The target is a YdhG-like domain-containing protein from an unclassified member of the Actinomycetota, and the sequence used here may be just one domain of it. The binding site spans several β-strands and the loops around them.

Target: MTFADLIAEADAPAAAAITAVLDHARAQVPDLTEGVSYGVAALMYQGRGLIGIGPHAKGYTLFPFSGSIVAAVADQLPGYRLSKGAIGFTAAQQIPVQVVDQIVGLRRAEIEAAH

Starting design, a 64-residue minibinder: SKKFFINIVKMFIDMVLDEDPEVSEAELLKEFEEFLKVTFGDDPKLFKEMKKLFKKVLKKFKKN

The two are predicted to dock like this:
Amino acid sequence: MTFADLIAEADAPAAAAITAVLDHARAQVPDLTEGVSYGVAALMYQGRGLIGIGPHAKGYTLFPFSGSIVAAVADQLPGYRLSKGAIGFTAAQQIPVQVVDQIVGLRRAEIEAAH
Amino acid sequence: SKKFFINIVKMFIDMVLDEDPEVSEAELLKEFEEFLKVTFGDDPKLFKEMKKLFKKVLKKFKKN
């Protein structure tokens, strides 16, 4: 599944919510490509998954591909579906853009430190 | 498909073992169940099959 496939199946508010996440990531990190990481649509940075988005029965799931990032931002996401490596969101309950920017920044730093 | 679910299990195990290679299987399974709820929603039949798959995949990771 690609981001194009995900957006094509979404209604207009959901497509806008997904696009906002992608736009914030692209604005912050240079040289991103679209790919697939672990079978989910992902933005790729330096050969690794930066963030991914998959469908959920009641919305979408953001994957930071990291065991620590969700815990680092969890206090800013009260009432959200959270686990290690997954953040649930919807068009009506979007991840605040400043939190998206933090997630992307933290994941970028992880990828750069591993290289 | 089964390959898709194997990949989701691999994603979770990779993330957690990279952060904490000494995590117990009991703690991993507890966190994996929360991950499944966020990723797929509540589906007890799927969870049963995914937990089975999780243990199989984890055993291969521990051998490497």

The binder's first helix lies against the target's Y38, F63 and the loop from F65 to S68. Its second helix meets H56, T61, F63 and the stretch from R81 to I87. All structures and outcomes here come from computer predictions, not laboratory measurements.

## Variant 1: positions 19 and 35

Changing E to K at position 19 and F to L at position 35 puts computed binding far below the starting design's. In helix 2, F35 rests on the target's F63, G85 and A86, whereas the smaller leucine reaches only A86. K19, in helix 1, forms a salt bridge with target E110 but leaves S68. The lost aromatic packing is a plausible cause, though either substitution could contribute.

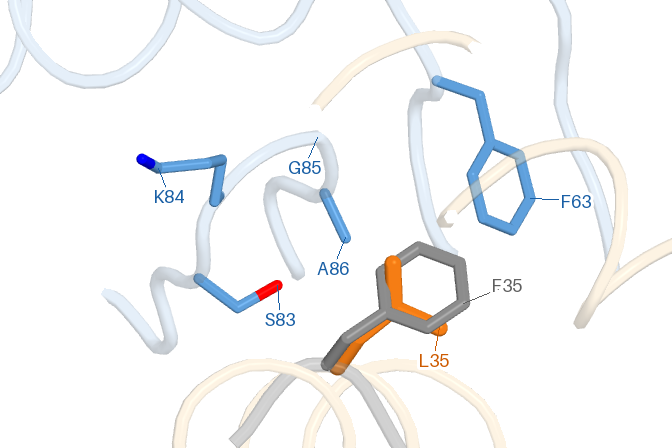
F to L at position 35 near target F63, G85 and A86, with the old side chain gray, the new one orange and target residues blue. Dashes in these pictures mark polar contacts in a single prediction; the discussion ignores those that don't recur across predictions.

## Variant 2: positions 31, 35 and 41

With E to G at position 31, F to Y at 35 and G to Q at 41, computed binding drops sharply. The model cannot place this binder reliably, so the new contacts are unknown. Glycine removes the side chain that lay against target K84 and tends to loosen helices, while glutamine may strain the loop where G41's backbone bonded to target H56.

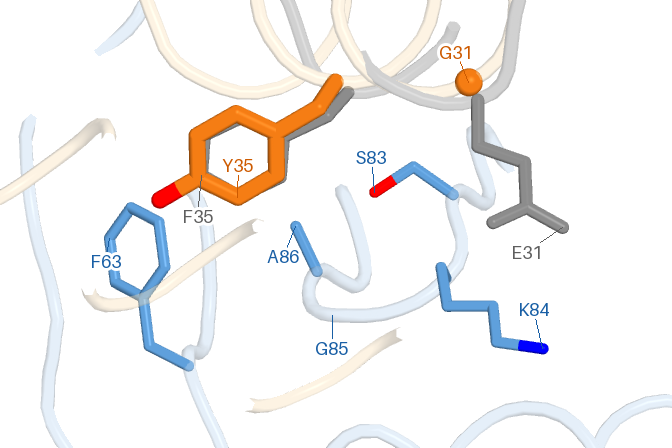
F to Y at position 35 and E to G at 31, beside target F63, K84 and A86.

## Variant 3: positions 11, 12 and 37

This variant has M to W at position 11, F to D at 12 and K to Y at 37, and it scores far below the start. Again, no dependable pose emerges. M11 had fitted among the target's Y38, F63 and F65, where a rigid tryptophan may sit poorly. F12 only grazed the target, so a charge there might instead disturb the binder's own fold.

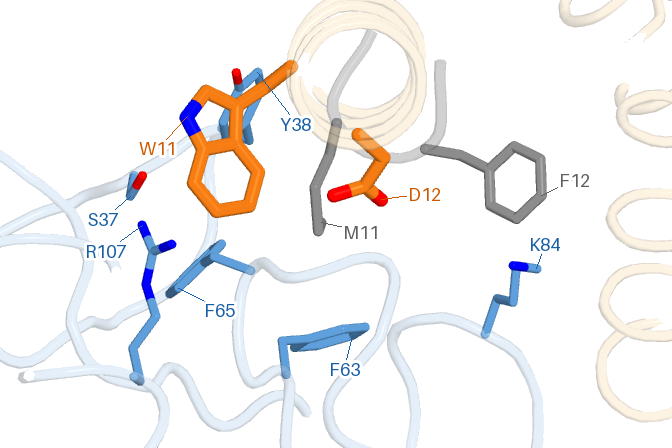
M to W at position 11 and F to D at 12, laid onto the earlier pose near target Y38, F63, F65 and K84.

## Variant 4: positions 11, 31 and 37

Pairing M to W at position 11 with E to Y at 31 and K to S at 37 also sends computed binding far down. W11 touches target Y38 and F65 but misses F63, and the binder's K10 and D14 lose their hold on Y38. Y31 and S37 preserve their predecessors' contacts, which points suspicion at tryptophan: flexible methionine may suit this aromatic cluster better.

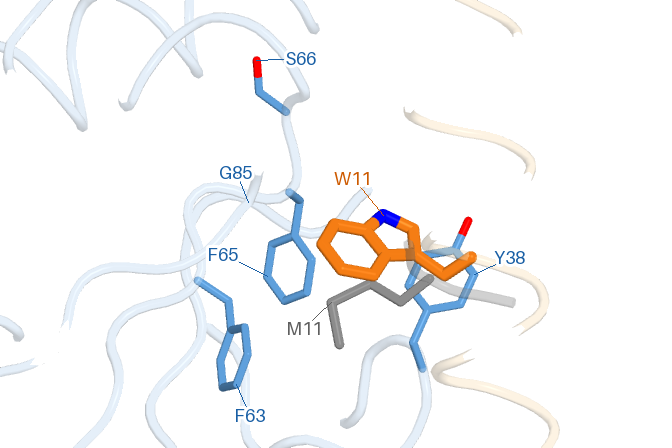
M to W at position 11, among target Y38, F63 and F65.

## Variant 5: positions 7 and 10

After N to Y at position 7 and K to F at 10, the design scores below the start. Both helix 1 positions lie against target Y38 before and after, so the contacts do not explain the decline.

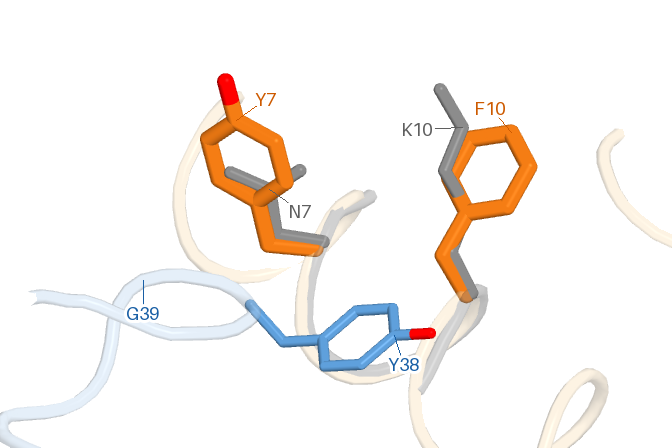
N to Y at position 7 and K to F at 10, next to target Y38 and G39.

## Variant 6: positions 8 and 35

Computed binding falls steeply with I to T at position 8 and F to W at 35. Position 8 makes only glancing contact either way. W35 keeps target F63 but trades G85 and A86 for S83, suggesting that the larger ring cannot settle against those small residues as phenylalanine does.

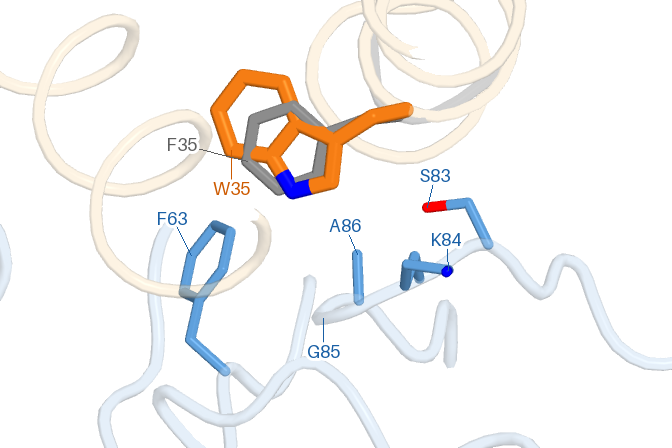
F to W at position 35, near target F63, S83, G85 and A86.

## Variant 7: positions 10 and 11

Substituting K to R at position 10 and M to R at 11 leaves the variant scoring far below the start. R11 retains target Y38 but loses F63 and F65, while the binder's N7, R10 and D14 all come away from Y38. A charged group is probably unwelcome in the nonpolar spot that methionine filled.

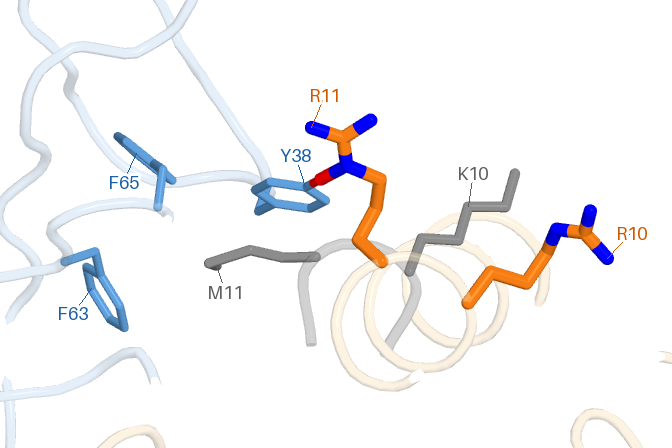
M to R at position 11 and K to R at 10, with target Y38, F63 and F65.

## Variant 8: positions 4, 11 and 35

Here F to I at position 4, M to R at 11 and F to Y at 35 together bring computed binding well down. I4 only brushes target G39, where F4 had packed, and R11 again misses target F63. Y35 keeps phenylalanine's partners, so the contacts implicate the helix 1 substitutions more, without clearing tyrosine.

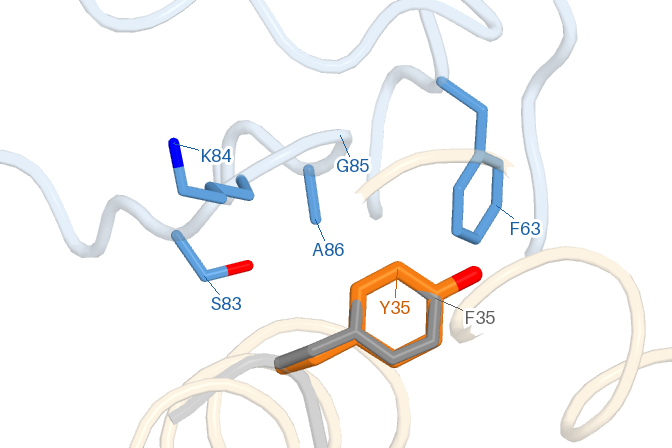
F to Y at position 35, against target F63, G85 and A86.

## Variant 9: positions 14, 31 and 38

The combination of D to W at position 14, E to W at 31 and V to L at 38 scores far below the start. Its placement is uncertain. Tryptophan replaces the carboxylate that hydrogen-bonded to target Y38, and all three side chains grow, including the valine nestled among target R81, L82, A86 and I87. Crowding is one possible explanation.

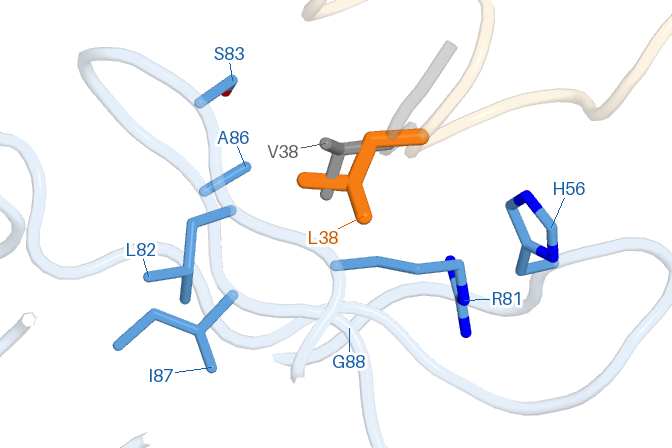
V to L at position 38, near target R81, L82, A86 and I87.

## Variant 10: positions 7, 31 and 38

With N to Q at position 7, E to K at 31 and V to A at 38, computed binding again goes down a long way. There is no trustworthy pose to inspect. Alanine may underfill valine's niche, and K31 would bring a positive charge close to target K84.

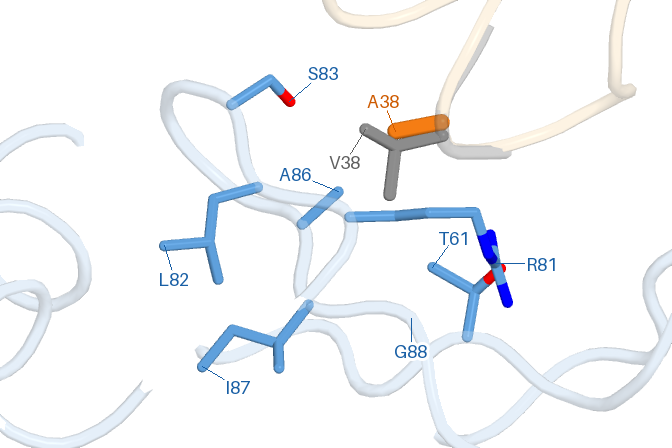
V to A at position 38, laid onto the earlier pose near target R81, L82, A86 and I87.

## Variant 11: positions 38 and 40

Changing V to D at position 38 and F to L at 40 produces a large fall in computed binding. D38 merely skims target R81 and L82, losing valine's packing and backbone hydrogen bonds, and L40 gives up a light touch on target H56. The binder's F35 also slips off target F63 and G85. Despite the nearby arginine, this niche seems to prefer a nonpolar occupant.

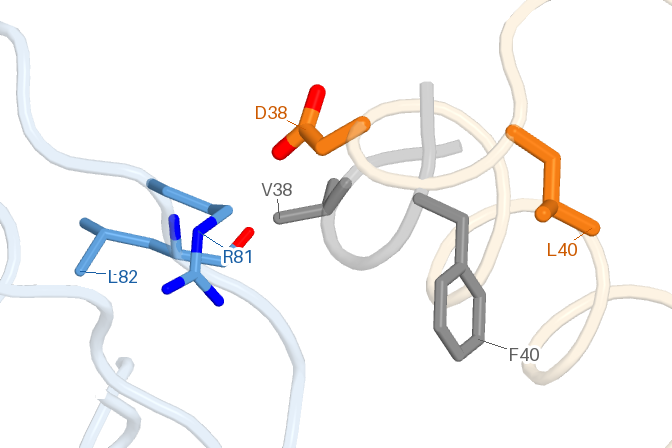
V to D at position 38 and F to L at 40 near target R81 and L82, with the old binder laid onto the new pose.

## Variant 12: positions 15 and 31

With M to I at position 15 and E to D at 31, computed binding goes up. I15, in helix 1, stays on target F65 and S66 and exchanges G85 for G67. The shorter D31 forms a salt bridge with target K84 that glutamate did not make. Either change could account for the gain, and both carry forward in the best design so far.

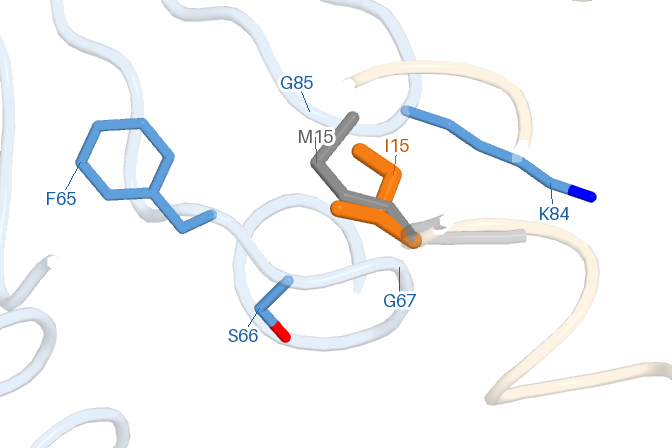
M to I at position 15, beside target F65, S66, G67 and G85.

## Variant 13: positions 38 and 40

Adding V to L at position 38 and F to L at 40 gives a variant that scores far below the best design so far. L38 keeps most of valine's neighbors but loses target I87. Target H56 loses both the light contact from binder position 40 and its backbone hydrogen bond with binder G41. The end of helix 2 appears sensitive to shape even when the chemistry stays nonpolar.

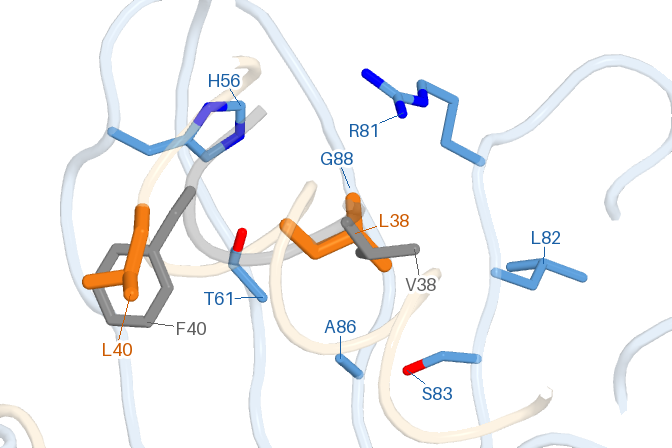
V to L at position 38 and F to L at 40, near target H56, R81, L82 and A86.

## Variant 14: positions 10, 19 and 33

This variant carries K to Y at position 10, E to D at 19 and E to R at 33, and it scores above the best design so far. Y10 lies on target Y38 as lysine did, D19 stays on target G67 and S68, and position 33 remains off the interface. The binder's N7 picks up target G39, while I15 leaves G67. These small shifts offer no clear explanation, but all three substitutions are kept.

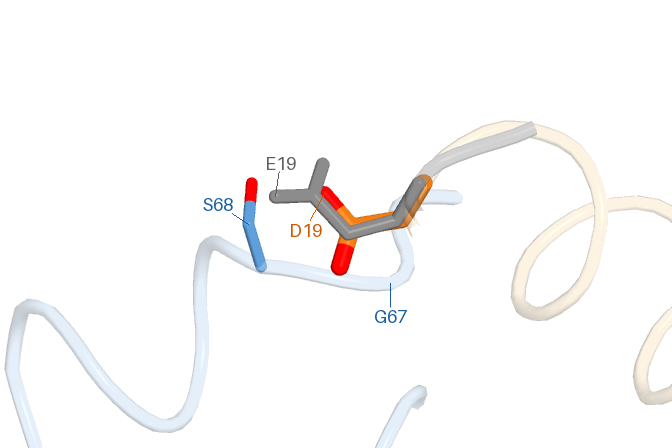
E to D at position 19, next to target G67 and S68.

## Variant 15: positions 25, 36 and 39

Computed binding rises again with E to D at position 25, L to I at 36 and T to V at 39, all in helix 2. Only position 39 contacts the target steadily, against F63. Valine swaps threonine's hydroxyl for a methyl, which plausibly suits that ring, although the other two substitutions may help indirectly. The gain comes despite the binder's V38 losing its backbone hydrogen bonds, and this becomes the best design so far.

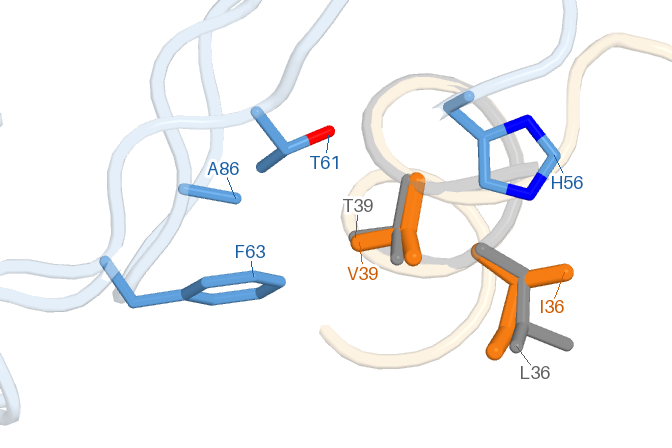
T to V at position 39 and L to I at 36, with target H56, T61, F63 and A86.

## Variant 16: positions 8 and 31

Trying I to M at position 8 and D to Q at 31 leaves computed binding about level. M8 packs against target F63, which isoleucine only grazed, while neutral Q31 stays beside target K84 without the salt bridge. The effects may cancel, or both may be small. Neither substitution is kept.

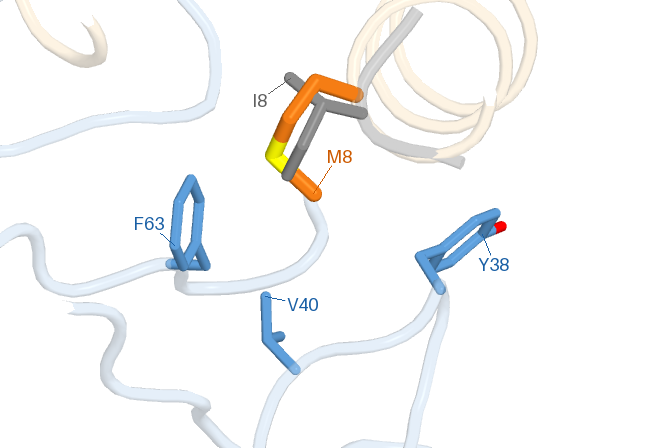
I to M at position 8, near target Y38, V40 and F63.

## Variant 17: positions 4 and 19

With F to L at position 4 and D to A at 19, the variant scores about the same as the best design so far, which stays in place. Position 4 is only in light contact with the target before and after. A19 keeps target G67 but loses S68, suggesting that an acid is not essential here.

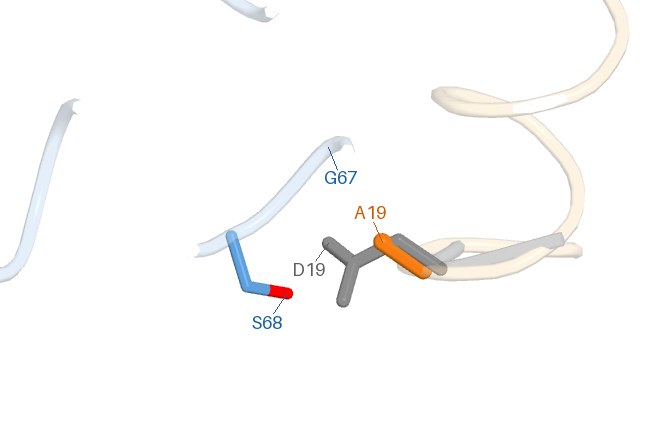
D to A at position 19, beside target G67 and S68.

## What this target favors

The best design overall is variant 15, which combines its substitutions with those of variants 12 and 14. Its computed binding is far above the start's, and its interface is predicted with confidence.

Final design: SKKFFINIVYMFIDIVLDDDPEVSDAELLKDFREFIKVVFGDDPKLFKEMKKLFKKVLKKFKKN

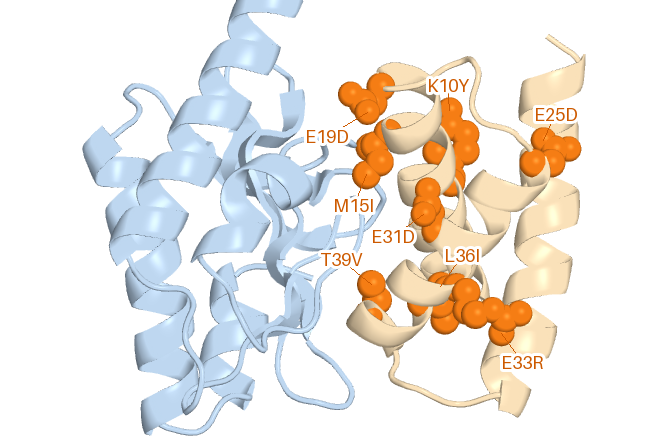
The final complex, with the target pale blue, the binder pale orange and side chains that differ from the start as orange spheres.

Every variant changed several residues at once, so preferences at single positions are inferences. The predictions favor a close-fitting nonpolar center: binder M11 among target Y38, F63 and F65, F35 across target F63, G85 and A86, and V38 against target R81, L82, A86 and I87. The branched side chains of binder I15 and V39 extend that packing onto target F65 and F63.

Around this center, the favored design surrounds target Y38 with N7, Y10 and a hydrogen-bonding D14, and rests F40 on target H56. D31 pairs with target K84, though that salt bridge may be dispensable, and positions 4, 8 and 19 show some tolerance.

The predictions argue against charge at binder positions 11 and 38, tryptophan at 11, and changes of size or shape at 35 and 38. Every variant that replaced M11, F35 or V38 had much lower computed binding.